Mutational analysis of a minibinder against a periplasmic copper-binding protein

A tyrosine, offering both an aromatic face and a hydroxyl group, lay beside three methionines at the binding site on the target, a periplasmic copper-binding protein from Rhodobacterales. All structures and binding outcomes described here were computed, not measured.

Target sequence: MKILSLAAALAVTATTSFAGGDHDMSMGTVTNLDRKSNVVTINHGPLKNINMPAMEMGYAVAKPSMLKGLRKGSQIHFVVEQVNGQYIVTEIMK

Starting binder sequence, 65 residues: MDKEIEEVLRRLRKYIGNDFQYYFMLRYGRSIKSPEQKREFLDFLRQELEEFEEQEAELKKAFNQ

Here is the predicted structure of the unmutated complex.
Amino acid sequence: MKILSLAAALAVTATTSFAGGDHDMSMGTVTNLDRKSNVVTINHGPLKNINMPAMEMGYAVAKPSMLKGLRKGSQIHFVVEQVNGQYIVTEIMK
Amino acid sequence: MDKEIEEVLRRLRKYIGNDFQYYFMLRYGRSIKSPEQKREFLDFLRQELEEFEEQEAELKKAFNQ
Repeated sequence: MKILSLAAALAVTATTSFAGGDHDMSMGTVTNLDRKSNVVTINHGPLKNINMPAMEMGYAVAKPSMLKGLRKGSQIHFVVEQVNGQYIVTEIMK
Repeated sequence: MDKEIEEVLRRLRKYIGNDFQYYFMLRYGRSIKSPEQKREFLDFLRQELEEFEEQEAELKKAFNQ
């Protein structure tokens, strides 16, 4: 009889932070960046995956590296997911 | 309609885990001038509140708290 560690059950890849759909990205324009807080403010159209209307909003990014190369006025494609009451940018493409 | 948006946001406060996003939404709601855009924002907030409250009720049922 082998006792398998319960810690392995928490390593299930189903915890992928991306919630991984093959969702179309949304478009927006960067209106502000706070690199110290890892926050990007985006003026964007509707986000259909979360039923958010067109608006301007500040988002935390999933990784600080996502802010590299962005500046005020950058036009981007991006994905927002709602995770535990936070609205997080999980993908950015320029 | 501003009072409705603020009331729904007040109820959302315990579910939104990012303080700066909560206050951003509060300021944004006050800044909207178009009644149509205010309605869209209110509808979104009501949808979010309903979803969070449903999740909370399901958890209470599962754990019998």

In the starting model, target Tyr87 met helices 2 and 3 of the binder. Helix 2 lay along the target strand from Met55 to Gly58, helix 3 covered the target loop containing Met52 and Pro53, and the binder loop preceding helix 2 reached target Gly85 and Gln86. Each candidate was made by mutating the running best binder and was compared with it.

(1) The first candidate combined p.Ile16Tyr and p.Phe44Ile. Loop residue Ile16 had grazed target Gly85, while Phe44 in helix 3 had rested against target Asn51, Met52, Pro53 and Tyr87. With both in place, predicted binding fell sharply, and no reliable pose emerged. Isoleucine may have been unable to cover the same surface as the ring, although the bulkier loop residue could also have interfered.

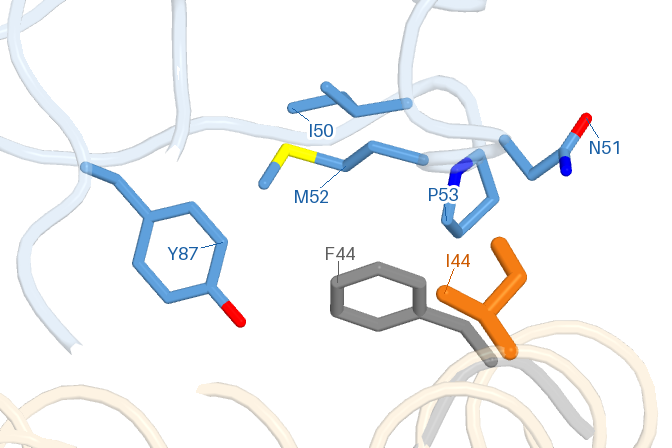
Binder p.Phe44Ile is shown near target Met52, Pro53 and Tyr87, with the old side chain gray, the new one orange and target residues blue. Each close-up shows one of several predicted models, with close polar atoms joined by dashes; the text goes by what most predictions agree on, which may be fewer bonds.

(2) Mutations p.Glu40Met and p.Phe44Tyr altered helix 3, where Glu40 had brushed target Pro53 and Phe44 had spanned that loop and target Tyr87. The mutant's predicted binding was greatly diminished, and it could not be placed with confidence. Tyrosine adds only a hydroxyl, which may have been hard to accommodate there, but its effect was not separated from that of the methionine.

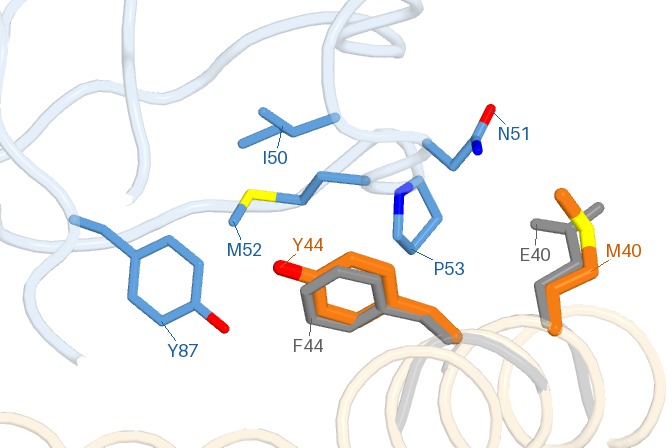
Binder p.Phe44Tyr and p.Glu40Met are shown with target Met52, Pro53 and Tyr87.

(3) Mutations p.Phe41Asp and p.Phe44Gln replaced two helix 3 rings, the first against target Met55 and the second against target Asn51 to Pro53 and Tyr87. For this binder, modelled association was strongly disfavored relative to the running best. No dependable complex formed, plausibly because polar groups are costly to bury against methionine and proline.

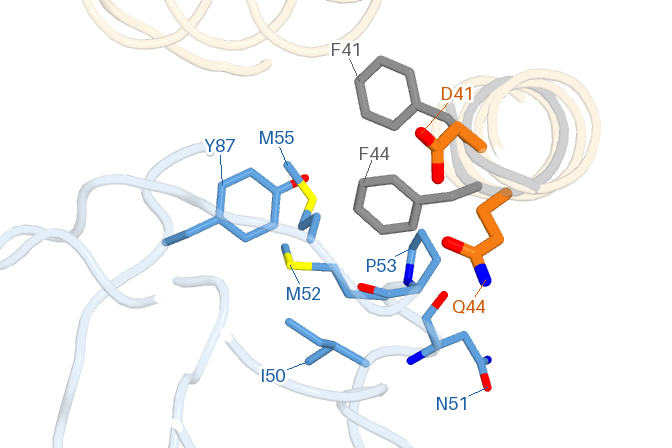
Binder p.Phe44Gln and p.Phe41Asp are shown with target Pro53, Met55 and Tyr87.

(4) Mutation p.Met25Phe changed a helix 2 residue that had contacted target Met57 and Tyr87. With it in place, predicted binding rose substantially, and the candidate became the running best. Phe25 kept both contacts and also reached target Met52 and Met55. A broad, rigid ring probably suited this cluster, since flexible, sulfur-containing methionine side chains fit well around aromatic groups.

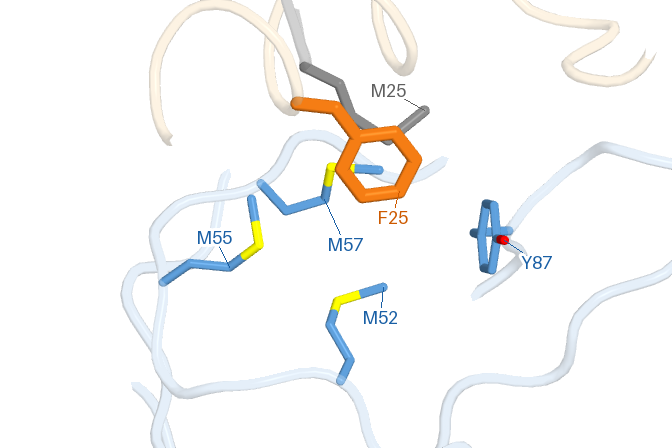
Binder p.Met25Phe is shown among target Met52, Met55, Met57 and Tyr87.

(5) Mutation p.Gly17Asn added a side chain to a loop residue whose backbone had hydrogen-bonded to that of target Gly85. Predicted binding was roughly preserved, and the mutation was not kept. Asn17 retained that bond and added one to the backbone of target Asn84, while binder Asn18 gained one to target Gln86. These new bonds may merely have replaced bonds to water.

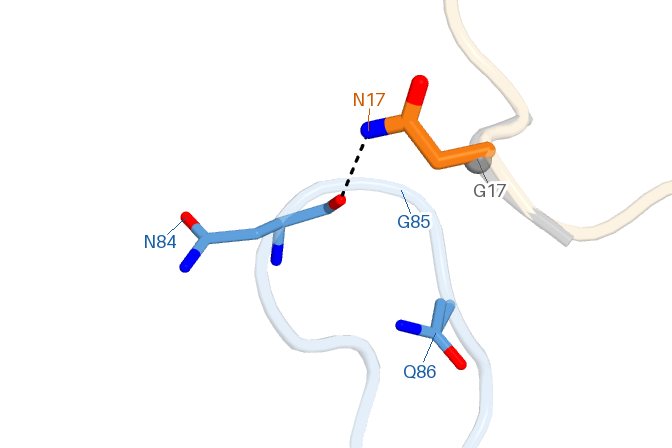
Binder p.Gly17Asn is shown beside target Asn84, Gly85 and Gln86.

(6) Mutations p.Gly17Lys and p.Tyr28His changed the same glycine, bonded to target Gly85, and a helix 2 tyrosine lying on target Met55. For the binder carrying both, predicted association was favored over the running best, which it replaced. Lys17 kept the backbone bond and also packed against Gly85, while His28 stayed on Met55. Either the added packing or the smaller ring could have helped.

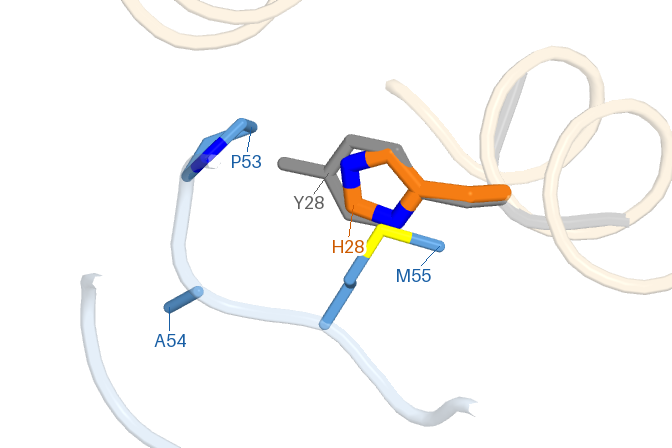
Binder p.Tyr28His is shown near target Pro53, Ala54 and Met55.

(7) Mutations p.Asn18Arg and p.Gln47His replaced a loop residue touching target Gln86 and a helix 3 residue hydrogen-bonded to the backbone of target Ile50. With these in place, predicted binding dropped steeply, leaving the pose uncertain. Arginine may have crowded the loop, or histidine may have failed to reproduce the glutamine's bond.

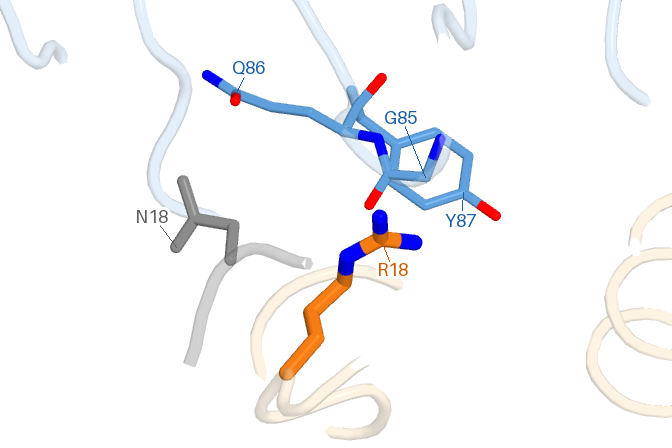
Binder p.Asn18Arg is shown beside target Gly85, Gln86 and Tyr87.

(8) Mutations p.His28Ile and p.Phe41Leu exchanged rings for aliphatic groups. His28 had contacted target Met55, and Phe41 by then lay on target Pro53. Predicted binding was markedly diminished. Ile28 still met Met55, but Leu41 only skimmed Pro53 and Met55. Looser packing on the proline was a plausible cause, though isoleucine's branching near the backbone may also have strained helix 2.

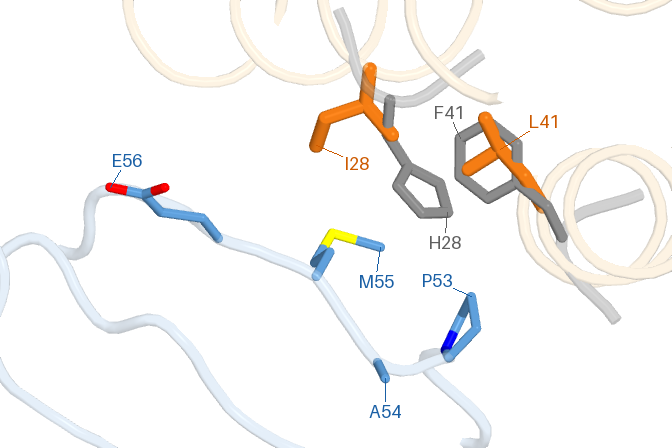
Binder p.His28Ile and p.Phe41Leu are shown with target Pro53 through Glu56.

(9) Mutations p.Asn18Ser and p.Phe20Leu shrank the loop residue on target Gln86 and a helix 2 residue on target Val39 and Gly58. For this binder, computed association was favored over the running best, and both mutations were carried forward. Ser18 only brushed target Gly85 and Gln86, and Leu20 kept Gly58 alone. These reduced contacts did not explain the gain.

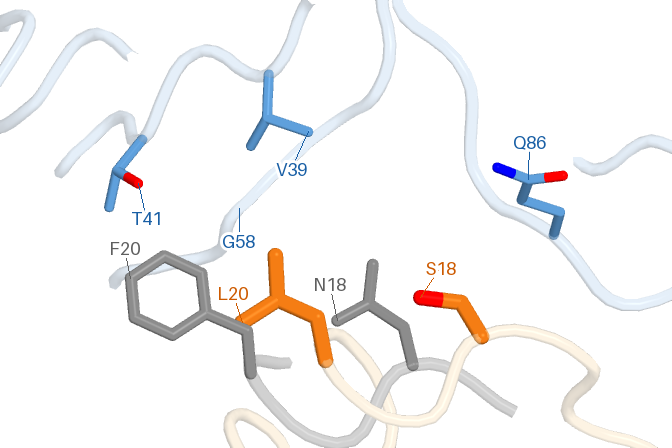
Binder p.Phe20Leu and p.Asn18Ser are shown with target Val39, Gly58 and Gln86.

(10) Mutations p.Gln21Lys and p.Phe24Gln lay in helix 2. Gln21 had packed against target Met57 and Tyr87 and hydrogen-bonded to the backbones of target Gly58 and Tyr87, while Phe24 had covered target Thr41 and Glu56 to Gly58. With both in place, predicted binding fell sharply, and no credible pose remained. Burying a charge and removing a ring from the strand could each have contributed.

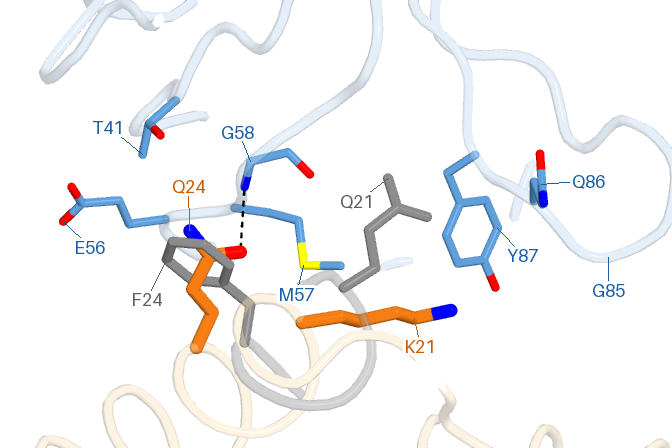
Binder p.Phe24Gln and p.Gln21Lys are shown with target Thr41, Met57, Gly58 and Tyr87.

(11) Mutations p.Phe24Asp and p.Phe25Ser replaced the ring covering target Thr41 and Glu56 to Gly58 and its neighbor among the target methionines and Tyr87. The mutant's predicted binding was severely diminished, and its placement was unresolved. Small polar side chains presumably could not supply the hydrophobic center of the interface.

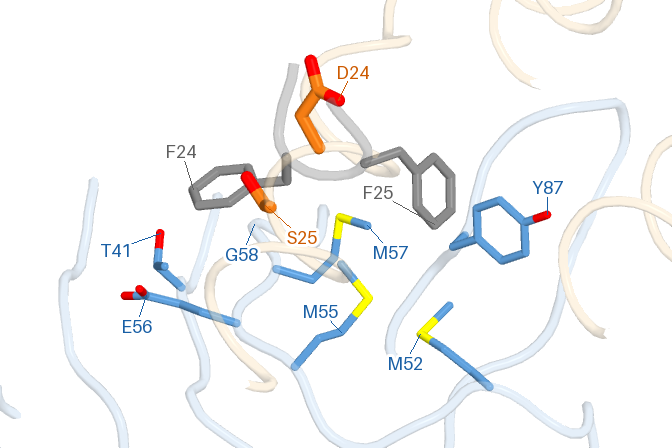
Binder p.Phe24Asp and p.Phe25Ser are shown with target Met52, Met55, Met57 and Tyr87.

(12) Mutation p.Tyr15His changed a helix 1 residue in marginal contact with target Gly85. For this binder, predicted association was on par with the running best, which was retained. His15 made the same faint contact, suggesting that this position contributed little to the interface.

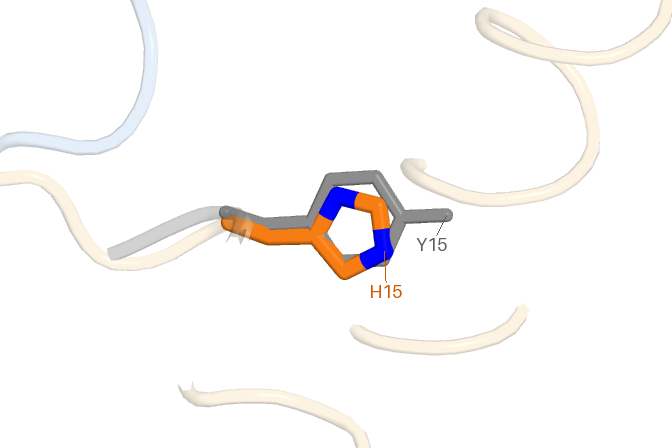
Binder p.Tyr15His is shown with no target residue close enough to draw.

(13) Mutations p.His28Asn and p.Glu40Gln altered the ring on target Met55 and a residue at the fringe of target Pro53. With the pair in place, predicted binding fell. Both new residues kept their predecessors' contacts, so these offered no explanation. A preference for a ring at binder position 28 would fit this and the isoleucine candidate, but neither mutation was tested alone.

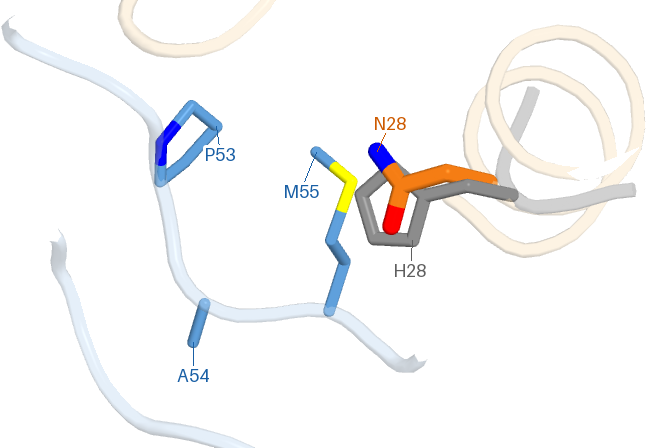
Binder p.His28Asn is shown near target Pro53, Ala54 and Met55.

(14) Mutation p.Gln21Met removed the amide that had bonded to the backbones of target Gly58 and Tyr87. Predicted binding was greatly diminished. Met21 packed against target Met57, Gln86 and Tyr87 but made neither bond. Binder Lys17 also lost its bond and packing with target Gly85, although binder Glu48 gained a hydrogen bond to target Gln82. Hydrophobic contact apparently could not substitute for the polar anchor.

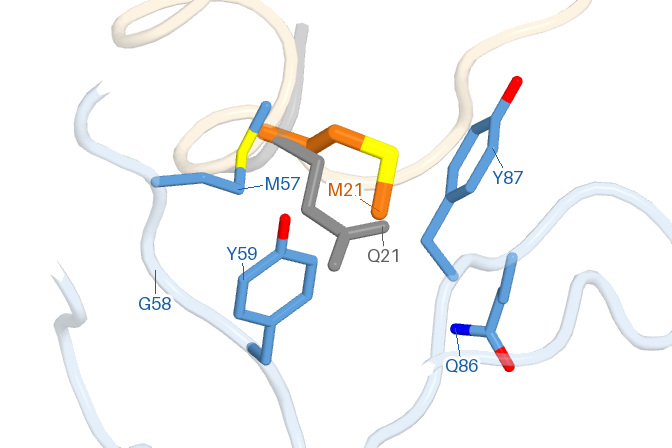
Binder p.Gln21Met is shown with target Met57, Gly58, Gln86 and Tyr87.

(15) Mutations p.Gln21Asn and p.Glu48Gln shortened that same backbone-bonding side chain and neutralized a helix 3 residue that had packed against and hydrogen-bonded to target Tyr87. Modelled association was comparable to that of the running best, and neither mutation was adopted. Both new residues kept the old contacts. Binder Leu20 gained target Val39 and Tyr59, while binder Gln47 lost its bond to target Ile50. The amide at position 21 seemed to matter more than side-chain length.

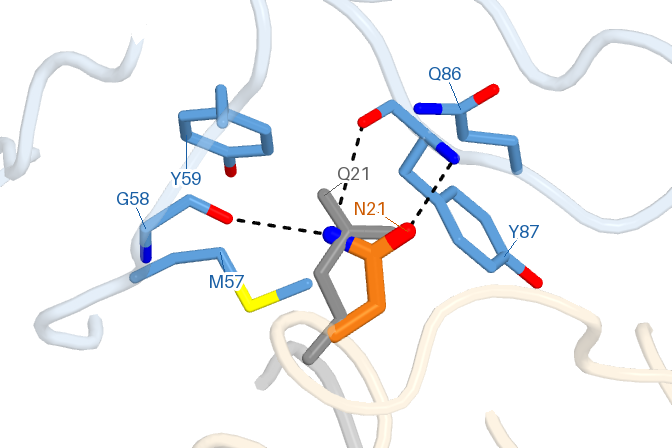
Binder p.Gln21Asn is shown with target Met57, Gly58, Tyr59 and Tyr87.

(16) Mutation p.Phe25Ile replaced the ring contacting target Met52, Met55, Met57 and Tyr87. With it in place, predicted binding declined. Ile25 reached only Met57, and binder Leu20 and Phe41 lost contact with target Gly58 and Pro53, respectively. As with the original methionine, hydrophobicity without the ring's breadth appeared to leave the cluster underfilled.

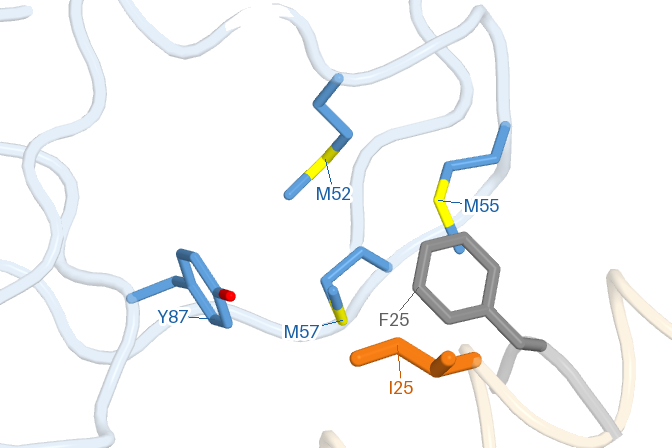
Binder p.Phe25Ile is shown among target Met52, Met55, Met57 and Tyr87.

(17) Mutations p.Ile16Ser and p.Leu59Val changed a loop residue that had grazed target Gly85 and Tyr87 and a helix 3 residue without persistent target contact. Predicted binding was strongly diminished. Ser16 still grazed Gly85 and Val59 remained uninvolved, but the pose shifted. Binder Lys17 lost its hold on target Gly85, and binder Gln21 traded its bond to the target Gly58 backbone for one to Gly85. One or both original residues may have supported the binder's own fold.

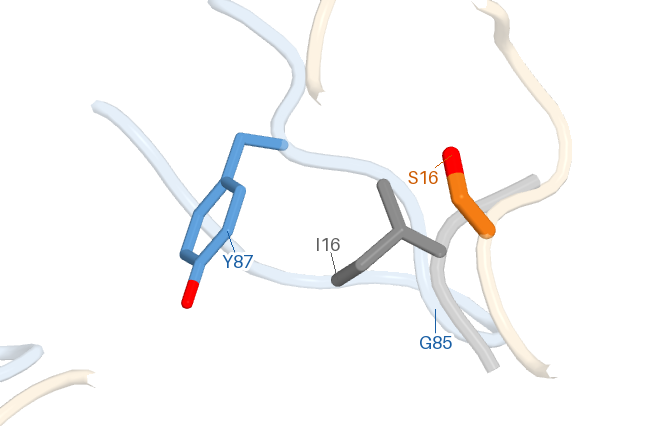
Binder p.Ile16Ser is shown near target Gly85 and Tyr87.

The best design overall was candidate 9, which carried p.Gly17Lys, p.Asn18Ser, p.Phe20Leu, p.Met25Phe and p.Tyr28His. Its predicted binding was far better than that of the starting design, and its interface was modelled with confidence.

Final binder sequence: MDKEIEEVLRRLRKYIKSDLQYYFFLRHGRSIKSPEQKREFLDFLRQELEEFEEQEAELKKAFNQ

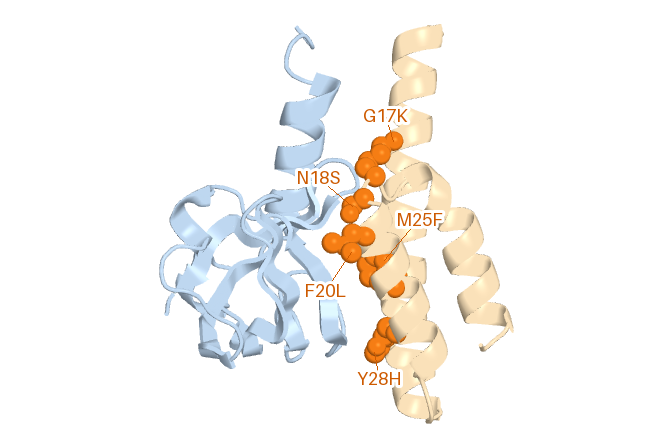
The final complex is shown with the target pale blue, the binder pale orange and side chains that differ from the start as orange spheres.

Taken together, the predictions favored a binder that covered the target's methionines and Tyr87 with aromatic rings and hydrogen-bonded to the nearby backbone. The clearest preferences were phenylalanine at binder position 25, spanning all three methionines and the tyrosine, and an amide at position 21, bridging the backbones of target Gly58 and Tyr87. Paired mutations gave less direct support for binder Phe24 on the target strand, Phe41 and Phe44 around target Pro53, and a ring such as His28 on target Met55.

At the rim, the favored model kept a backbone bond from binder Lys17 to target Gly85 and accepted smaller side chains at binder positions 18 and 20. It also had hydrogen bonds from binder Gln47 to target Ile50 and Asn51, and from binder Glu48 to target Tyr87. A salt bridge from binder Arg27 to target Glu56 and the packing of binder Phe52 on target Gln82 and Gly85 went untested. The predictions argued against polar or aliphatic replacements for the central rings and against losing the amide at position 21, and they suggested caution with hydrophobic residues that might support the binder's shape while scarcely contacting the target.